Client: The target is a pyridoxamine 5'-phosphate oxidase family protein from unclassified Nocardioides.

Target sequence: MSDTGRLVDIDATESWALVGQQSVCRIAWTSGDGPVVIPVNHVVHDGALWVRTTAYSKMVREVDDVRVAVLVDDLDRTTHLGWSVQLRGIAQVHYHAEEVPEPVRALQTWAPGTRALWVELQPDQVTGRRLVADG

Starting nanobody, numbered sequentially along the chain: QVQLVESGGGLVQAGGSLRLSCAASGFTRDVWRMEWYRQAPGKEREGVARIRTGGHGTRYADSVKGRFTISRDNAKNTVYLQMNSLKPEDTAVYYCNVIAFDDGDSYDSYWGQGTQVTVSA

Computed backbone of the complex, before any changes:
């Protein structure tokens, strides 16, 4: 295994752009029986990350007004280089469609669900890192 | 048969106080979240303050932090909103909202009829 890669920081502007290019993130939180992490679909709008769920899962109740972490990454399967962005902050669950911005809400028209829920994260910490080759 | 009854609205001078109440009855499931919303004429409804049952967590809109206090009597399924240092921009219809979950993944959202709060200059 080569140890030629190194991590460099990505500023917040580039971090948000990278997050917006992806449609799946990992959301992590503390559950009653320990930490939990799952993959979910996300979109970025106006400095916030929005997660749509079609299941009214234990997650929705456990993250409501609770500090969470979200990881978005993209690693090249051949070079093993890439980037990751971690977003941390208090999550909000929106039970009412009018609380969700119209552009975000419009994306839901392709995946019909009777009671779709959005989780909003306006992070207070954004940490981007890129694994780059030494040469 | 679920009922939400709001009370305590009225007319008050700027700088004054009001206490809103929302009594919830007829629920057979655990109430998860109780929240006050408000809607001023010509504006979208906005969340004001909320409280969760299991966590005792509260959250406030930035515009009301330090002036409004939400509290709950779990035995009565009643939520209160103490509104101090009222301003004319607090004028709105205030609505109580309750989110209740069943045993599975389903939830229901219930709204009260609203109570008018008017703050004169």
């Amino acid at each position: 295994m080569s140890d030629t890669g190194r991590l460099v920081d990505i500023d917040a502007t580039e971090s948000w752009a990278l997050v917006g290019q992806q449609s799946v993130c990992r959301i992590a939180w503390t559950s009653g029986d320990g930490p939990v992490v799952i993959p979910v679909n996300h979109v970025v709008h106006d400095g916030a990350l929005w997660v749509r769920t079609t299941a009214y899962s234990k997650m929705v109740r456990e993250v409501d007004d609770v500090r969470v972490a979200v990881l978005v990454d993209d690693l090249d399967r051949t070079t093993h280089l890439g980037w990751s962005v971690q977003l941390r902050g208090i999550a909000q669950v929106h039970y009412h469609a009018e609380e969700v911005p119209e552009p975000v809400r419009a994306l839901q028209t392709w995946a019909p669900g009777t009671r779709a829920l959005w989780v909003e994260l306006q992070p207070d910490q954004v940490t981007g890192r890129r694994l780059v080759a030494d040469g | 048969q679920v009922q939400l009854v709001e009370s305590g609205g009225g007319l008050v001078q700027a700088g004054g106080s009001l206490r809103l109440s929302c009594a919830a009855s007829g629920f057979t499931r655990d109430v998860w979240r109780m929240e006050w919303y408000r809607q001023a004429p010509g504006k979208e409804r906005e969340g004001v303050a909320r409280i969760r049952t299991g966590g005792h967590g509260t959250r406030y809109a930035d515009s009301v932090k330090g002036r409004f206090t939400i509290s709950r009597d779990n035995a009565k399924n009643t939520v209160y909103l103490q509104m101090n240092s009222l301003k004319p921009e607090d004028t709105a219809v205030y609505y109580c909202n309750v989110i209740a979950f069943d045993d599975g993944d389903s939830y229901d959202s219930y709204w009260g009829q609203g109570t008018q709060v008017t703050v004169s200059a």

Consultant: Every structure here, and every gain, loss or lack of change in binding, is computed rather than measured.

Client: What does G104D do in the nanobody's CDR3?

Consultant: It is predicted to leave binding about the same. Neither glycine nor aspartate here keeps steady contact with the target. Elsewhere, the binder's Tyr107 reaches the target's Ala55, while the binder's Asp108 loses its salt bridge to Arg115. The starting design remains the incumbent.

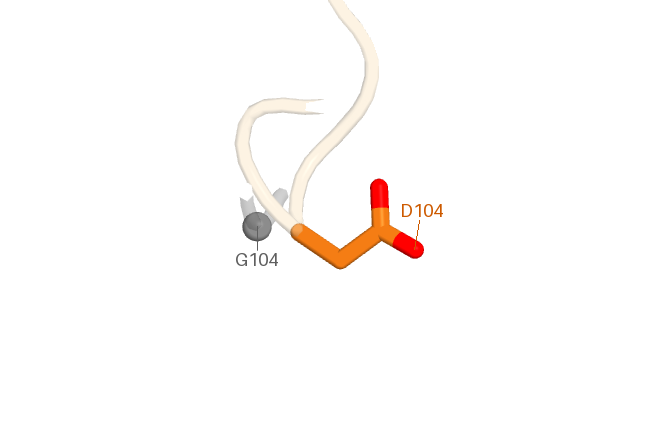
G104D has no target residue near enough to draw; close-ups show old side chains in gray, new ones in orange and target residues in blue. Here and below, any dashes link polar atoms that lie close in one sampled model; the discussion ignores those that don't recur across predictions.

Client: What about F101Y/S106E, both in CDR3?

Consultant: The pair is predicted to improve binding, and becomes the incumbent. Tyr101 rests against the target's Arg61 and Tyr95 as phenylalanine did, and adds a hydrogen bond to Tyr95. Glu106 lies against the target's Tyr56, which serine only grazed. The binder's Asp105 also gains a salt bridge to Arg61, and its Tyr107 meets Ala55. Either edit, or both, could be responsible.

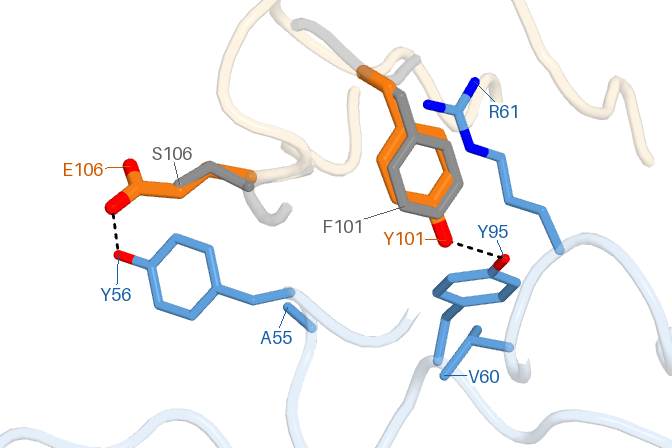
F101Y/S106E with target residues Ala55, Tyr56, Val60, Arg61 and Tyr95.

Client: How does Y101V/Y107F fare in the same loop?

Consultant: Together these edits are predicted to impair binding. Val101 still touches the target's Arg61 but loses both the packing and the hydrogen bond with Tyr95. Phe107 stays against the target's Tyr95 and Leu117, trading Ala55 and Arg115 for Ser57 and Val60, and its backbone hydrogen bond moves from Arg115 to Tyr95. With so much shifting, neither edit can be singled out. Both tyrosines stay.

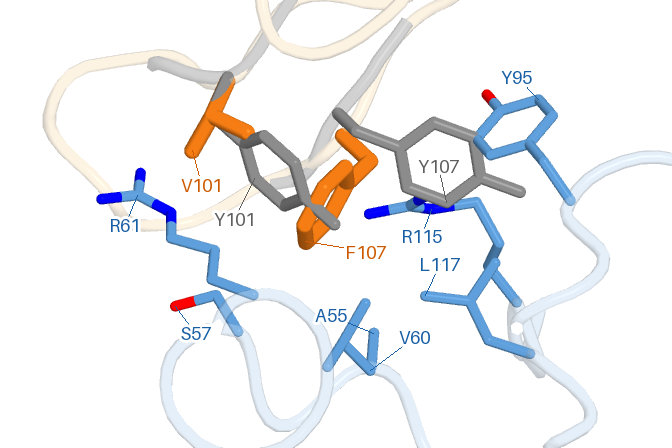
Y101V/Y107F with target residues including Ser57, Val60, Arg61, Tyr95, Arg115 and Leu117.

Client: And Y107E?

Consultant: This mutant is predicted to impair binding severely. The incumbent's Tyr107 nestles among the target's Ala55, Tyr95, Arg115 and Leu117, with a backbone hydrogen bond to Arg115. With glutamate, no reliable bound arrangement emerges, so there are no new contacts to compare. A small, charged side chain probably cannot replace the ring's broad surface, even with an arginine nearby.

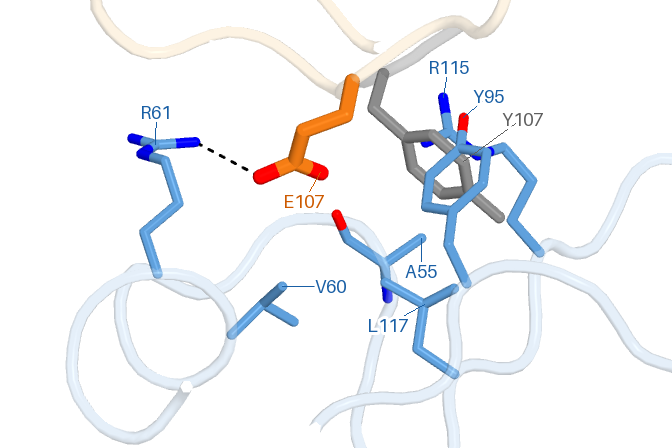
Y107E with target residues including Ala55, Tyr95, Arg115 and Leu117.

Client: What happens with D103S in CDR3?

Consultant: Predicted binding is essentially unchanged. Position 103 has no lasting target contact as aspartate or serine, which may explain its tolerance. The binder's Glu106 slips off the target's Tyr56 at no evident cost. The incumbent stands.

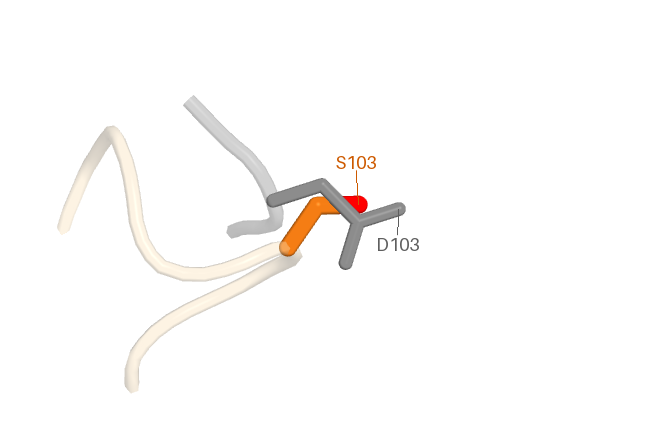
D103S, with no target residue close enough to be drawn.

Client: How about Y107I?

Consultant: Isoleucine is predicted to impair binding sharply. The model cannot place this mutant on the target with confidence, whereas tyrosine sits against the target's Ala55, Tyr95, Arg115 and Leu117. Hydrophobicity alone seems insufficient, and the site may need a large, flat ring. Tyr107 is kept.

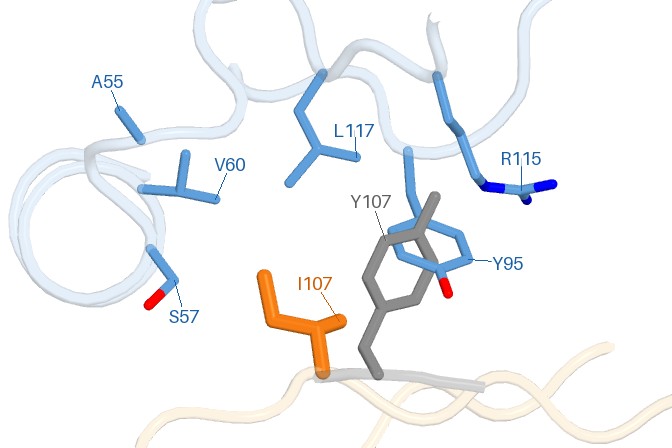
Y107I with target residues including Ala55, Val60, Tyr95, Arg115 and Leu117.

Client: What does D105E, also in CDR3, change?

Consultant: It is predicted to have little effect on binding. Aspartate touches the target's Tyr56 and forms a salt bridge with Arg61. The longer glutamate keeps the Tyr56 contact but not the bridge, suggesting that this ion pair is not decisive by itself. The incumbent retains Asp105.

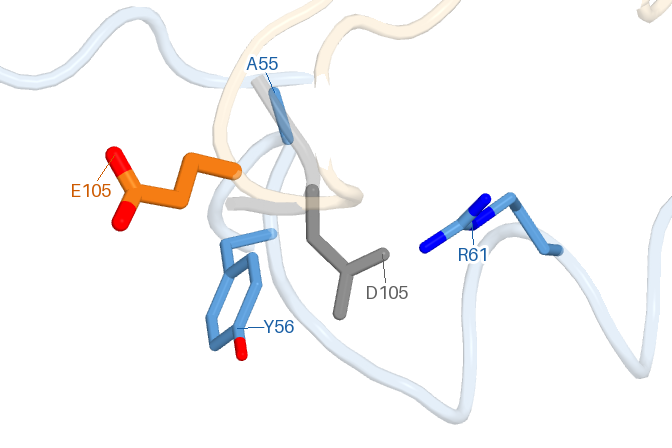
D105E with target residues Ala55, Tyr56 and Arg61.

Client: And Y101H?

Consultant: Histidine is predicted to impair binding, so tyrosine stays. Like tyrosine, it lies against the target's Arg61 and Tyr95 and hydrogen-bonds to Tyr95. The binder's Asp105 loses its bridge to Arg61, but D105E gave that up with no predicted penalty, so the contacts do not really explain this result. Perhaps the smaller, more polar ring packs less well.

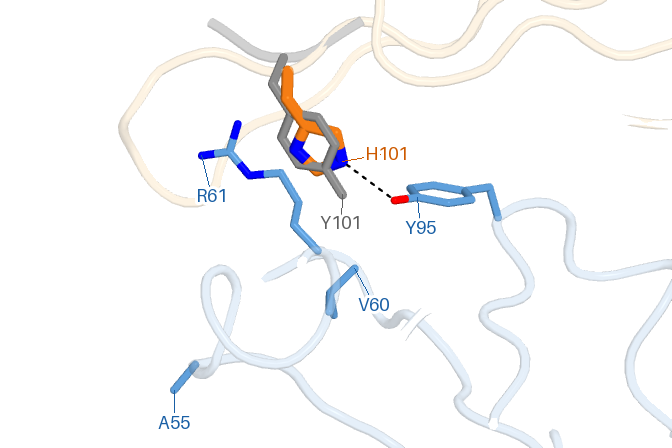
Y101H with target residues Ala55, Val60, Arg61 and Tyr95.

Client: What about R52Y in CDR2?

Consultant: This edit is predicted to improve binding and joins the incumbent. Arginine leans on the target's Asp64 and hydrogen-bonds to its backbone. Tyrosine also hydrogen-bonds to Asp64, and spreads across both Asp64 and Asp65. Meanwhile, the binder's Arg50 switches its salt bridge from Asp65 to Asp64. The ring's wider coverage may be the advantage, with neighbouring binder arginines already answering the acidic patch.

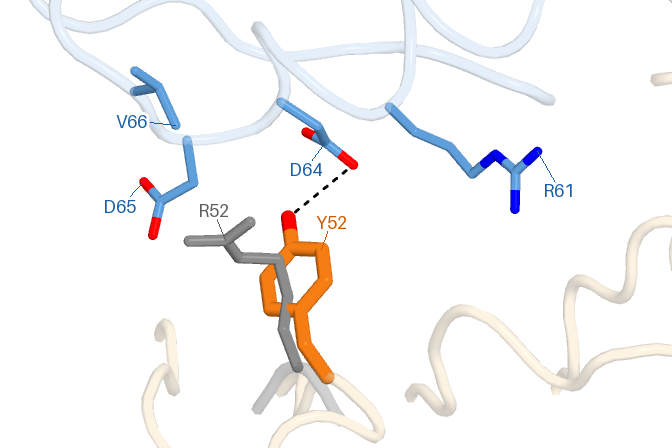
R52Y with target residues Arg61, Asp64, Asp65 and Val66.

Client: How does G54D, in the same loop, turn out?

Consultant: Aspartate here is predicted to improve binding, and this mutant becomes the incumbent. The contacts offer no explanation, since neither residue steadily touches the target. Glycine is unusually flexible, so replacing it might steady the loop, but that is conjecture.

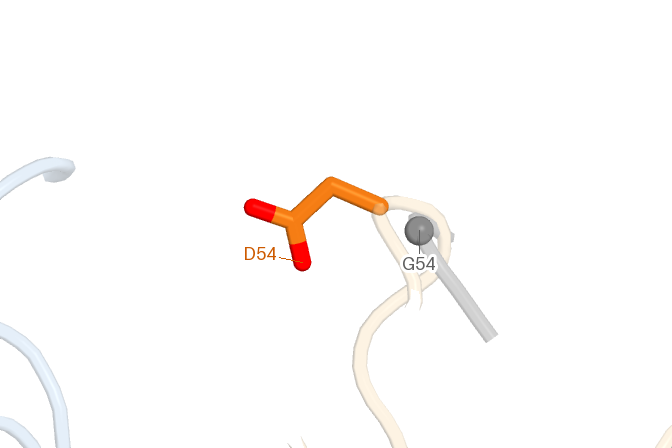
G54D, with no target residue within drawing range.

Client: What comes of E106R in CDR3?

Consultant: Reversing the charge is predicted to impair binding. Arginine touches the target's Tyr56 just as glutamate does, but the interface shifts. The binder's Trp32 gains packing, while its Arg33 leaves the target's Tyr95, and hydrogen bonds disappear from its Arg50 to Gln92 and its Tyr101 to Tyr95. A positive charge may sit poorly near the target's Arg115. Glu106 remains.

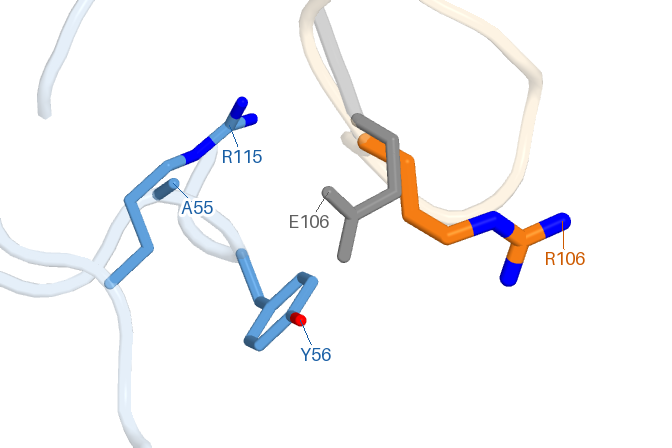
E106R with target residues Ala55, Tyr56 and Arg115.

Client: And Y101I?

Consultant: It is predicted to impair binding, leaving the incumbent in place. Like valine, isoleucine keeps the target's Arg61 but gives up the packing and hydrogen bond with Tyr95. The binder's Trp32 moves against Tyr95 and Asp64, evidently without compensating. Taken with histidine, this suggests that position 101 prefers a large aromatic ring spanning Arg61 and Tyr95.

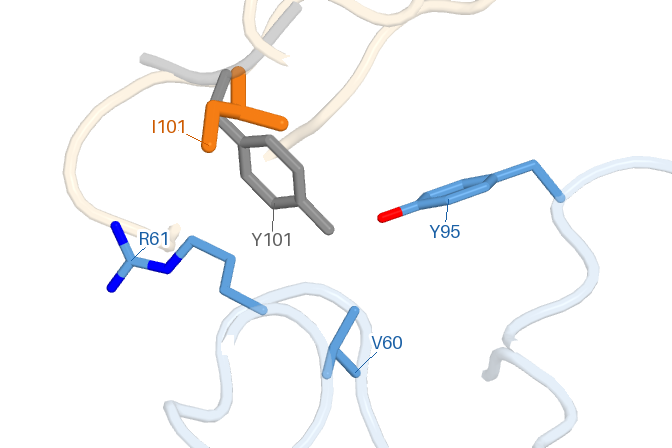
Y101I with target residues Val60, Arg61 and Tyr95.

Client: What does I99Y do in CDR3?

Consultant: The edit is predicted to impair binding heavily. Tyrosine keeps isoleucine's contact with the target's Tyr95 and even adds a hydrogen bond to His96. However, the binder loses Arg50's salt bridge to Asp64, Arg59's hydrogen bond to Gln92 and Tyr101's to Tyr95. The bulkier side chain may push the surrounding interface out of register. Ile99 stays.

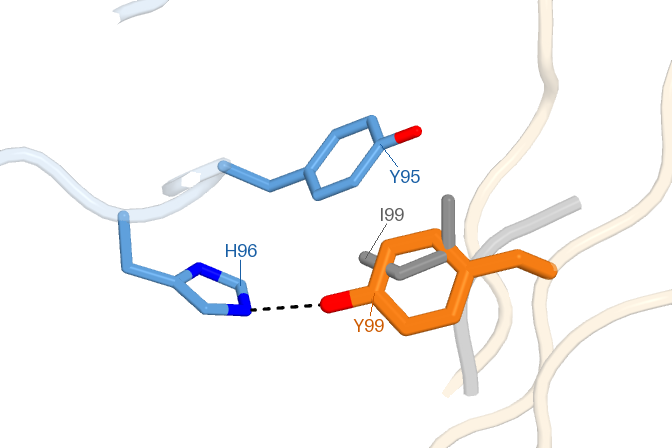
I99Y with target residues Tyr95 and His96.

Client: How about Y52F in CDR2?

Consultant: Binding is predicted to hold roughly steady. Phenylalanine covers the target's Asp64 and Asp65 as tyrosine does, but lacks the hydrogen bond to Asp64. That points to the ring, more than the hydroxyl, as the useful feature. The incumbent keeps Tyr52.

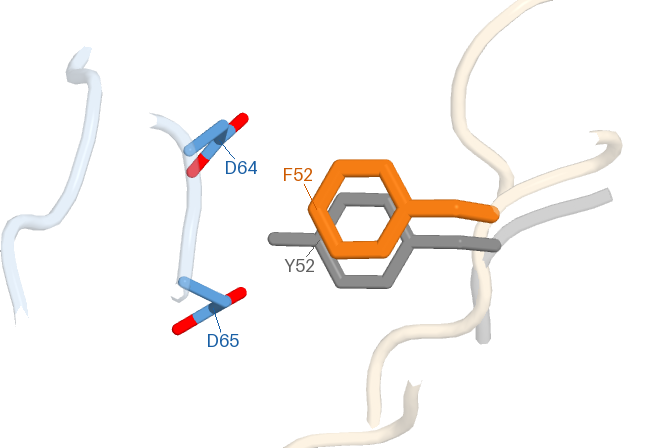
Y52F with target residues Asp64 and Asp65.

Client: And Y107R in CDR3?

Consultant: Arginine is predicted to impair binding greatly and is not carried forward. The backbone hydrogen bond to the target's Arg115 survives, but the side chain abandons Tyr95, Arg115 and Leu117 for Arg61. The binder's Asp108 regains its bridge to Arg115, while its Tyr101 loses the hydrogen bond to Tyr95. As with glutamate and isoleucine, the missing aromatic ring is the likely problem.

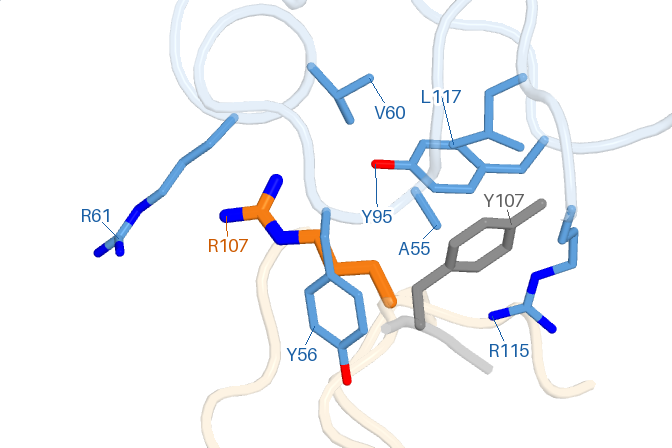
Y107R with target residues including Arg61, Tyr95, Arg115 and Leu117.

Client: What about R50L/D105F, in CDR2 and CDR3 respectively?

Consultant: The combination is predicted to impair binding. Arg50 forms a salt bridge with the target's Asp64 and a hydrogen bond with Gln92, whereas leucine makes no stable contact. Phe105 replaces the bridge to the target's Arg61 with packing against Lys58 and Arg61. The binder's Glu35 also ends up near the target's like-charged Glu99. Lost charge pairing is a plausible cause, though the two edits cannot be separated. The incumbent is unchanged.

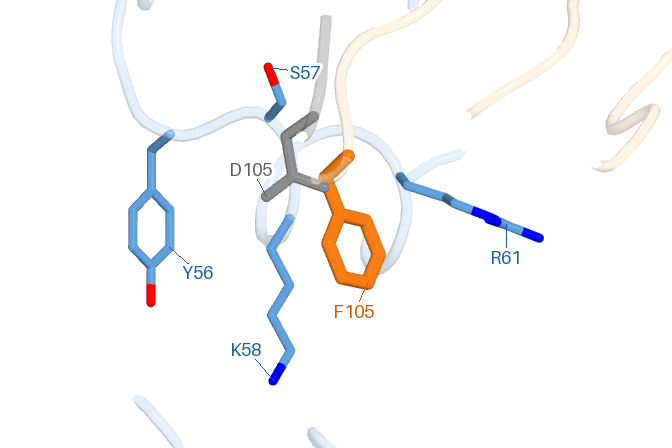
D105F, from the R50L/D105F mutant, with target residues Tyr56, Ser57, Lys58 and Arg61.

Client: What does I99F do in CDR3?

Consultant: It is predicted to impair binding by a wide margin. Phenylalanine touches the target's Tyr95 as isoleucine does, but the binder's His56 loses its hydrogen bond to the Asp64 backbone, and its Ser109 loses one to His96. Since tyrosine fares similarly, ring bulk seems a likelier cause than the hydroxyl. Ile99 is retained.

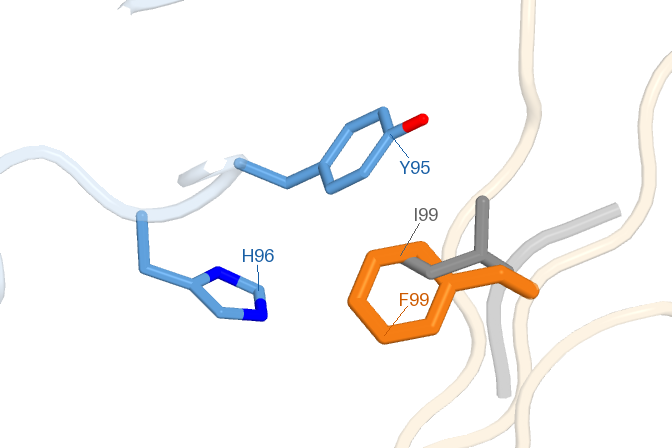
I99F with target residues Tyr95 and His96.

Client: Which design comes out best overall?

Consultant: The incumbent carrying R52Y/G54D/F101Y/S106E. It is predicted to bind far better than the starting nanobody, and its interface is modelled with confidence.

Final sequence: QVQLVESGGGLVQAGGSLRLSCAASGFTRDVWRMEWYRQAPGKEREGVARIYTDGHGTRYADSVKGRFTISRDNAKNTVYLQMNSLKPEDTAVYYCNVIAYDDGDEYDSYWGQGTQVTVSA

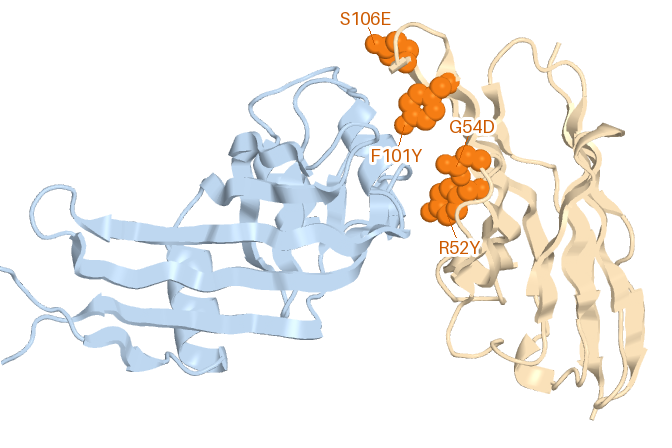
The final complex, with the target pale blue, the binder pale orange and side chains that differ from the start as orange spheres.

Client: So what does this target want from a binder?

Consultant: The predictions favor close packing around the target's Tyr95 by the binder's Ile99, Tyr101 and Tyr107. Position 107 does best with tyrosine, which also reaches the target's Arg115 and Leu117. Position 101 suits a large aromatic ring across Arg61 and Tyr95, while position 99 suits the more compact isoleucine.

At the target's Asp64 and Asp65, they favor tyrosine or phenylalanine at binder position 52, with Arg33, Arg50 and Arg59 supplying salt bridges. The binder's Tyr37, Ser109 and Trp111 meet the target's His96, and its Arg45 pairs with Glu98, though none of these four was varied.

Aspartate is favored over glycine at binder position 54, for unclear reasons, and glutamate over arginine at 106. Position 105 accepts either acid, and 103 and 104 tolerate the edits tried. The predictions argue against glutamate, isoleucine or arginine at 107, aromatic rings at 99, histidine or branched aliphatic side chains at 101, and replacing both Arg50 and Asp105 with hydrophobic residues.